A phenylalanine on a β-strand marks this site on the ethanolamine utilization protein EutS from Eubacteriales, where a hydrophobic stretch of sheet meets a helix.

Target sequence: MEFQNKQRIIQEFVPGKQVTMAHLIANPDGDIYKKLGVVGDVRGALGILTITPSEAAIIGADVAVKAAEVSLVFVDRFSGSLVICGDVASVEASLKAVLDVLEHTLKFTPTEITRS

Starting minibinder, 63 residues: MSKKELIKRAFVLAAQAAAGNEEAEREAEAILKRAEREDPEFGKDLREIVEIFEKVKEKRRNN

Modelled complex:
Amino acid sequence: MEFQNKQRIIQEFVPGKQVTMAHLIANPDGDIYKKLGVVGDVRGALGILTITPSEAAIIGADVAVKAAEVSLVFVDRFSGSLVICGDVASVEASLKAVLDVLEHTLKFTPTEITRS
Amino acid sequence: MSKKELIKRAFVLAAQAAAGNEEAEREAEAILKRAEREDPEFGKDLREIVEIFEKVKEKRRNN
């Protein structure tokens, strides 16, 4: 009885919705800007999110650009990746907003923002 | 897959590898080796992207 209940709970617990990485690069190497198609001579921070299921990256991109003054560098639906750029404070605010919406509105398991 | 899309994938895989994802590290290296073999100039660009994260990984380890 209890063993069967634990197995059923474990199967319902299997994660299908989570943010697998949230990362902020405060002062990325200048060559990376050109390779990613970032224009301008403003030194920008990069924000990176990887999200499962991958379709949620599009929702994340919409939230991110509305939450702060950031530019969308790219969205990759295959890996569920989202990369943004802007001032460090704006990138941080945008990452936090995406994490908040995914966790509280869409019930994704969150992660902490790491920095480099 | 286009070169533009490969750049995006290499960037994300390199970031995941720097965070400790071993599968991402293997996939990034496979993509780099194939790109370097097929188009050396493009492969060099991809390798430079990955190397940026290697410098970040070394700095975090030493701190």

That phenylalanine is target F74. The binder's first helix lies across it, while its third reaches target I32 and K35. All structures and binding effects here are computed, not measured, and may be mistaken. Each mutant is built on and compared with the best design so far, and only improvements carry forward.

Q: Is binding worse or better with R to A at position 9, F to R at 11 and R to M at 60?

A: Worse, by prediction, with no reliable placement. Binder F11, in helix 1, sits among hydrophobic target residues including I32, L36 and F74. A charge probably suits that pocket poorly, though the other changes may contribute.

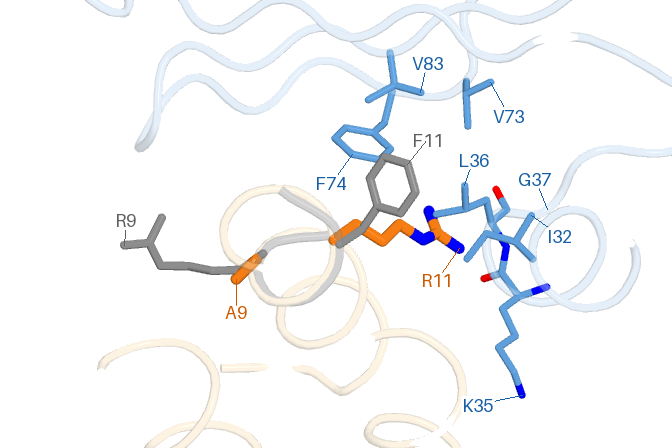
F to R at 11 and R to A at 9, overlaid on the earlier pose near target L36 and F74, with old side chains gray, new ones orange and target residues blue. In every panel, a dashed line is a polar contact in that particular model; some don't hold up in repeat predictions, and the text doesn't count them.

Q: What happens to binding with F to L at position 11, D to K at 45 and E to D at 48?

A: Predicted binding decreases, and the pose becomes uncertain. Binder D45 and E48, in helix 3, originally form salt bridges with target K35. Lysine may repel it, aspartate may fall short, and leucine may underfill the pocket.

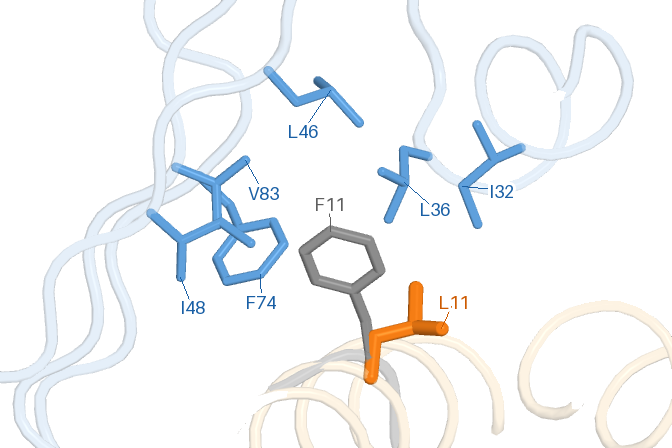
F to L at 11, overlaid on the earlier pose among target L36, I48 and F74.

Q: Would F to P at position 11 make a stronger or weaker binder?

A: Weaker, as modelled, with no settled pose. Proline removes the aromatic ring from the pocket and probably distorts helix 1 too.

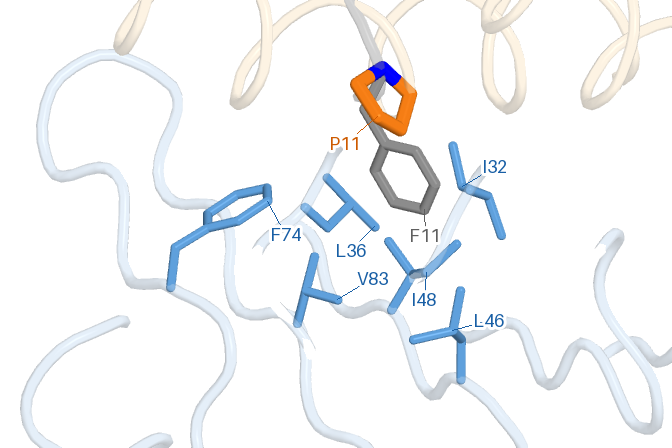
F to P at 11, overlaid on the earlier pose near target I32, F74 and V83.

Q: Could K to R at position 8 cost the binder some grip?

A: No, the predicted grip tightens greatly, and the change stays. Like lysine, this helix 1 arginine rests against target F74, but it also hydrogen-bonds to the backbone of target L36. Its guanidinium group plausibly bridges the target's sheet and helix.

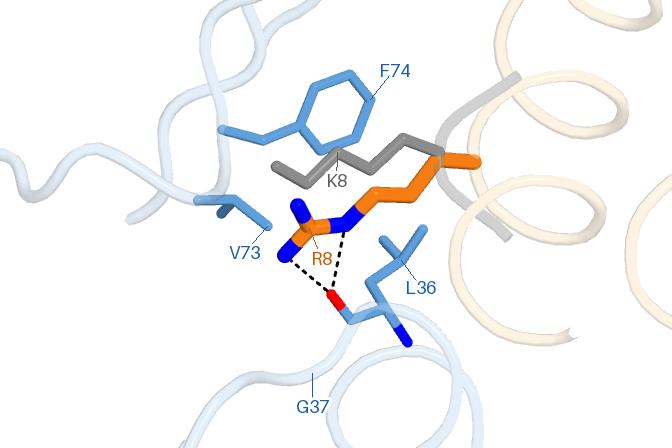
K to R at 8, beside target L36 and F74.

Q: Would I to E at position 52 be worth keeping?

A: No, computed binding declines. The helix 3 isoleucine touches target I32. Glutamate instead hydrogen-bonds to the backbone of target D29, whose nearby negative side chain probably repels it. Binder R8 also loses its hydrogen bond.

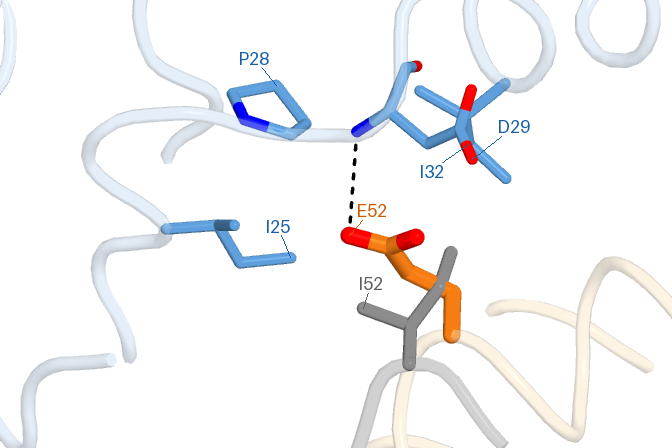
I to E at 52, near target D29 and I32.

Q: How does a mutant with K to L at position 4 and I to T at 7 fare?

A: It is predicted to fare better, and both helix 1 changes stay. Leucine settles against target L36, which lysine only grazed, while threonine keeps isoleucine's contact with target K35. Added hydrophobic contact may explain the gain, but neither change is tested alone.

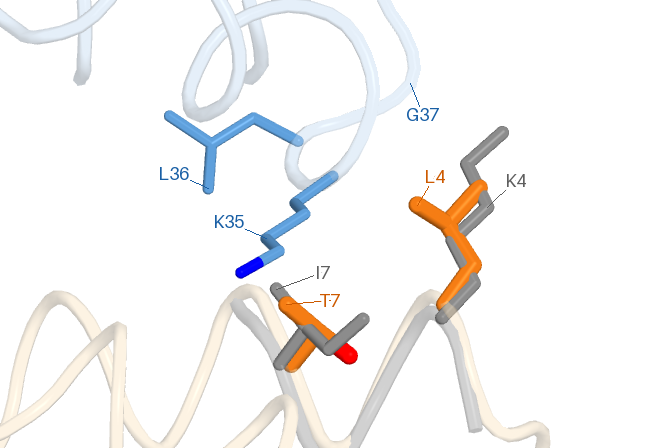
K to L at 4 and I to T at 7, beside target K35 and L36.

Q: Is binding worse or better with Q to H at position 16?

A: Far worse, by prediction. Histidine keeps glutamine's contact with target T50 and adds hydrogen bonds to target S79 and S81. However, the binder shifts, and its F11 leaves target I25 and I32. Accommodating the ring may cost more than the bonds repay.

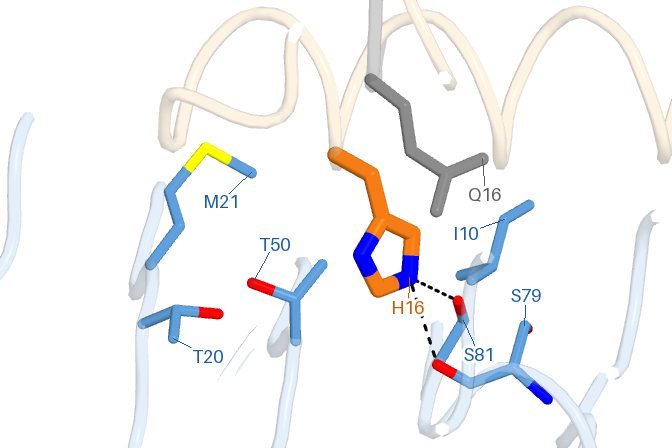
Q to H at 16, near target T50, S79 and S81.

Q: What happens with F to M at position 11 and I to V at 52?

A: Predicted binding decreases sharply. Methionine reaches target L46 and F74 but gives up I25, I32 and I48, and the shorter valine also loses target I32. Uncovering that side of the patch is a likely cause.

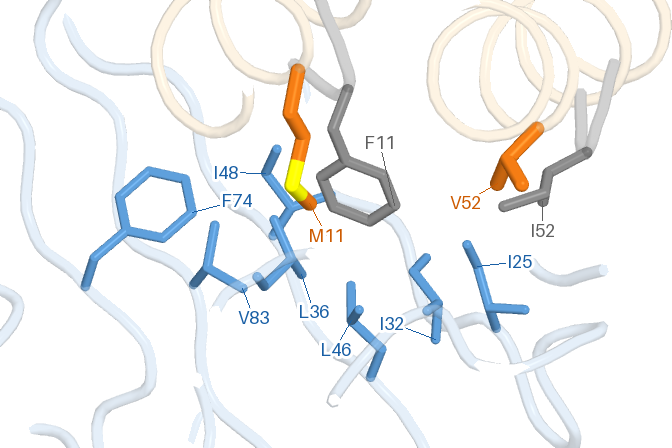
F to M at 11 and I to V at 52, among target I25, I32 and F74.

Q: Would R to L at position 8 make a stronger or weaker binder?

A: Much weaker, as modelled, with no dependable pose. Leucine's side chain cannot hydrogen-bond to the backbone of target L36, suggesting that hydrophobic bulk alone is insufficient here.

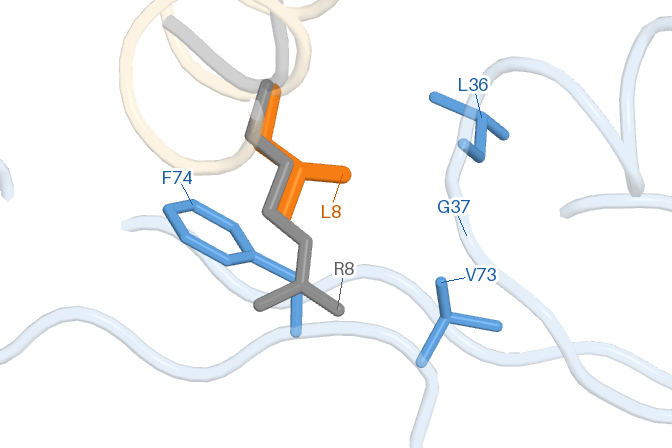
R to L at 8, near target L36 and F74.

Q: Could F to M at position 53 cost some grip?

A: Yes, the computed grip loosens greatly. The helix 3 phenylalanine spans target I25 and I48, whereas methionine reaches only I25. A broad, rigid ring probably covers the sheet better.

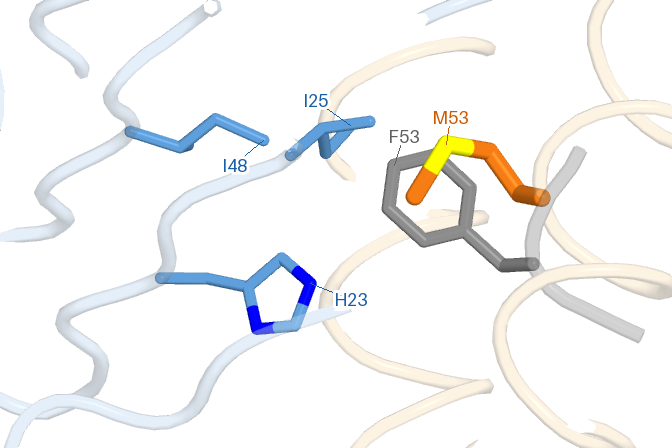
F to M at 53, beside target I25 and I48.

Q: Would R to M at position 8 and F to Y at 11 be worth keeping?

A: No, predicted binding declines steeply, and placement is unreliable. Methionine cannot supply arginine's hydrogen bond, and tyrosine would bring a hydroxyl into the hydrophobic pocket. Either could be responsible.

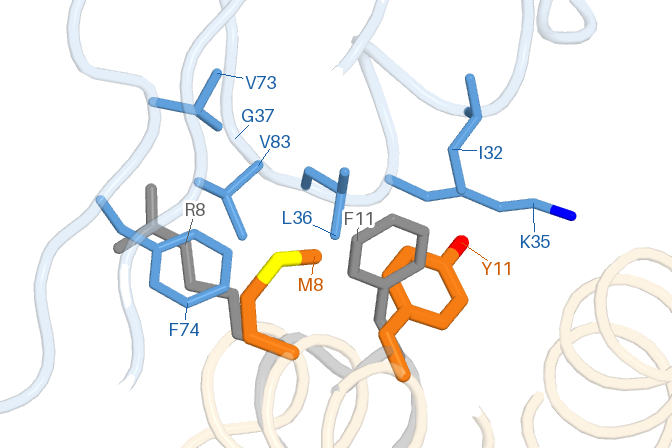
R to M at 8 and F to Y at 11, overlaid on the earlier pose near target L36 and F74.

Q: How does V to S at position 12 fare?

A: Better, by prediction, and it stays. Valine simply leans on target F74 and S81. Serine keeps the F74 contact and hydrogen-bonds to target D76 and S81, while binder R9 gains a salt bridge with D76. A small hydroxyl seems to suit this polar edge.

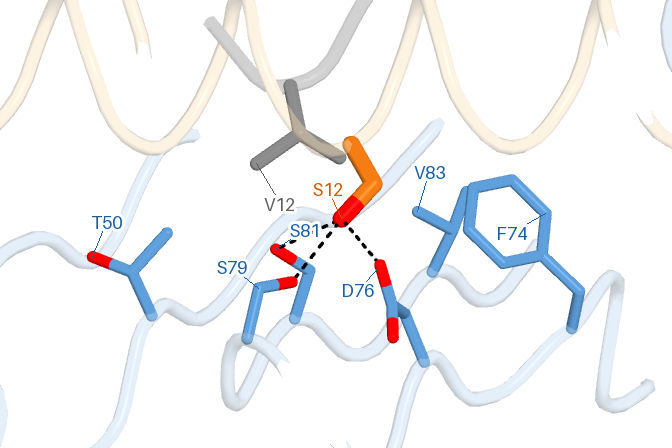
V to S at 12, beside target F74, D76 and S81.

Q: Is binding worse or better with D to Y at position 45?

A: Far worse, as computed, with no clear pose. Tyrosine cannot replace aspartate's salt bridge to target K35. An earlier mutant improves despite losing that bridge, so the ring's bulk may matter too.

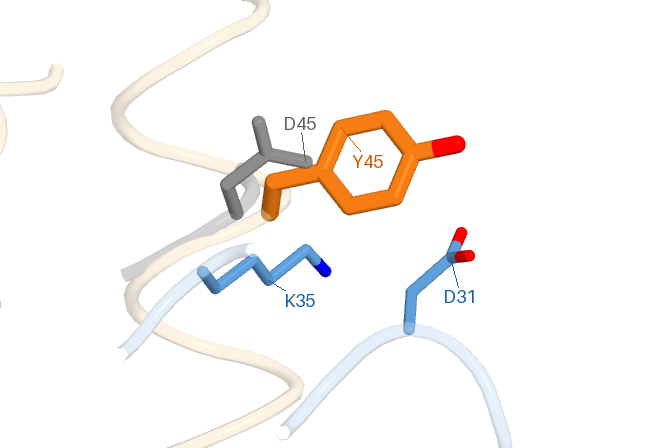
D to Y at 45, overlaid on the earlier pose near target D31 and K35.

Q: What happens with Q to N at position 16, F to L at 42 and V to A at 50?

A: Predicted binding increases, and all three stay. Asparagine touches target T50 and hydrogen-bonds to target S81 and the S79 backbone, as glutamine now does. Binder positions 42 and 50 make no lasting target contact before or after. Binder K59 newly meets target S116, but the contacts do not clearly explain the gain.

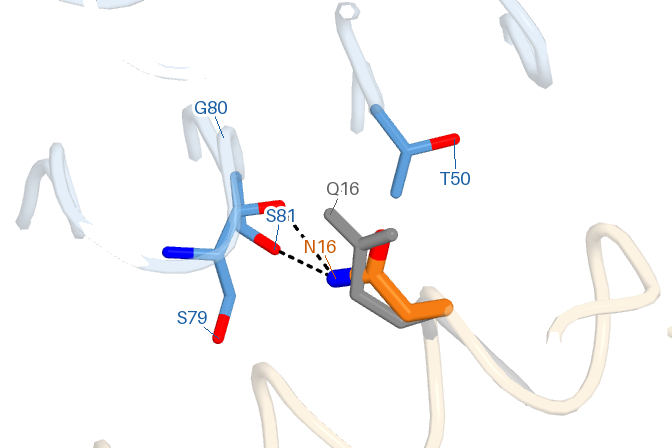
Q to N at 16, near target T50, S79 and S81.

Q: Would S back to V at position 12 make a stronger or weaker binder?

A: Weaker, as modelled. Valine still touches target F74, D76 and S81 but loses serine's hydrogen bonds, supporting the idea that the hydroxyl matters.

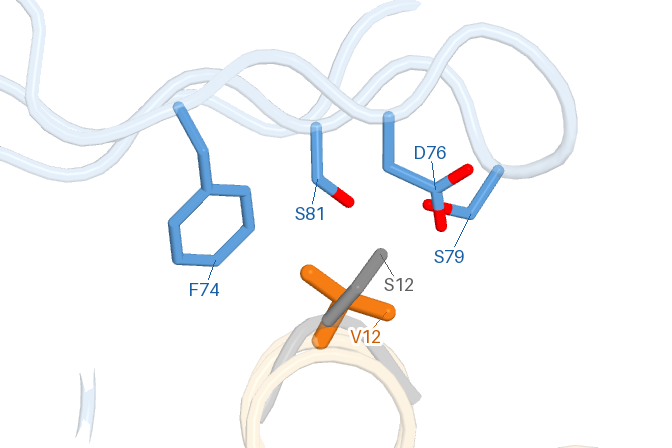
S to V at 12, beside target D76 and S81.

Q: Could V to K at position 56 cost some grip?

A: Yes, the predicted grip loosens. The helix 3 valine rests on target H23, while lysine finds no stable partner. Binder S12 also loses its bonds to target S81, so the disturbance may spread.

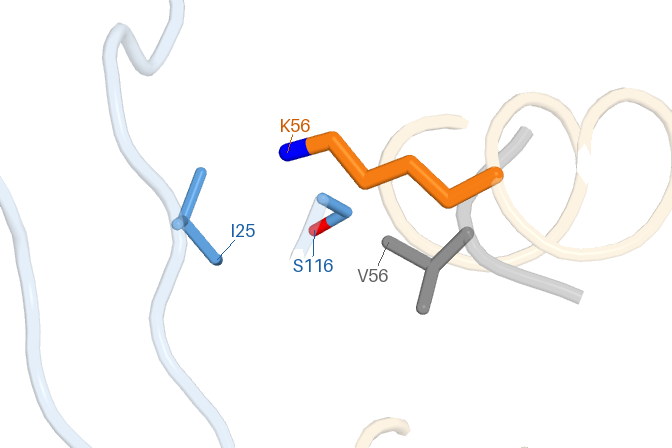
V to K at 56, with the old binder overlaid on the new pose, near target I25 and S116.

Q: Would A to S at position 19, I to R at 49 and F to G at 53 be worth keeping?

A: No, computed binding declines heavily, leaving no trustworthy pose. The original residues touch target T20, I32 and I48, respectively. Arginine brings charge to a hydrophobic contact and glycine removes a ring; both plausibly hurt, though the three effects cannot be separated.

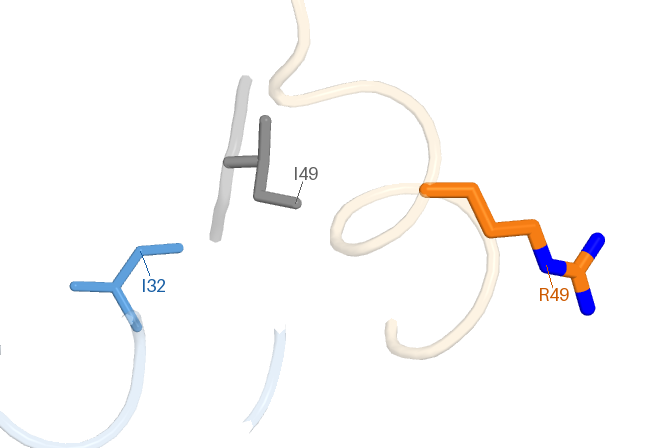
I to R at 49, overlaid on the earlier pose beside target I32.

Q: How does a mutant with R to K at position 9, I to A at 49 and R to V at 60 fare?

A: It is predicted to fare worse. Lysine loses arginine's links to target D76 and S79, and alanine scarcely reaches target I32. Valine keeps target M21 but loses T114 and the hydrogen bond to the T20 backbone. Any of these losses could contribute.

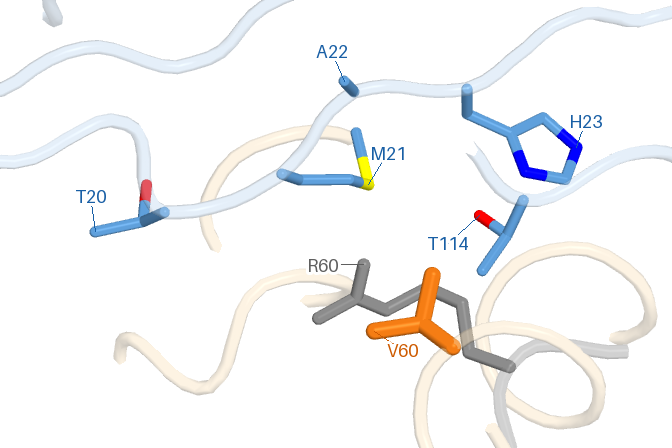
R to V at 60, near target T20, M21 and T114.

The best design overall carries L4, T7, R8, S12, N16, L42 and A50. It is predicted to bind far better than the start, with a confidently modelled interface.

Final sequence: MSKLELTRRAFSLAANAAAGNEEAEREAEAILKRAEREDPELGKDLREIAEIFEKVKEKRRNN

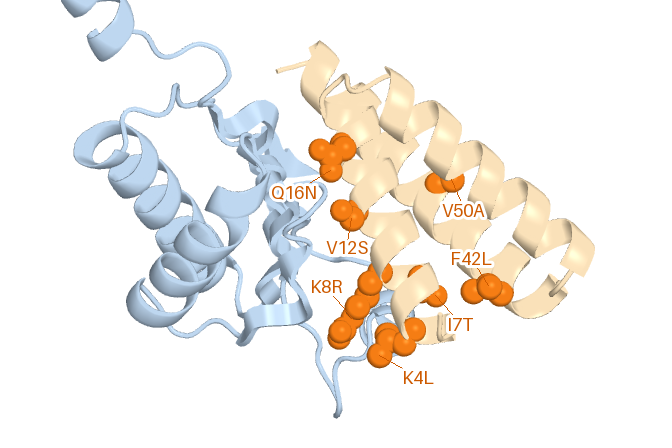
The final complex, with the target pale blue, the binder pale orange and changed side chains as orange spheres.

The predictions favor a hydrophobic center: binder F11 in the pocket beside target F74, binder F53 on target I48, and binder I49 and I52 against target I32. Around it, they favor arginine at 8 to reach the target backbone and serine at 12 to bond with target D76 and S81. Binder D45 beside target K35 and V56 on target H23 also appear useful, while support for binder L4, R9, N16 and R60 comes from combined changes. They disfavor charge or smaller side chains in the center, proline at 11, rings at 16 or 45, and lysine at 56.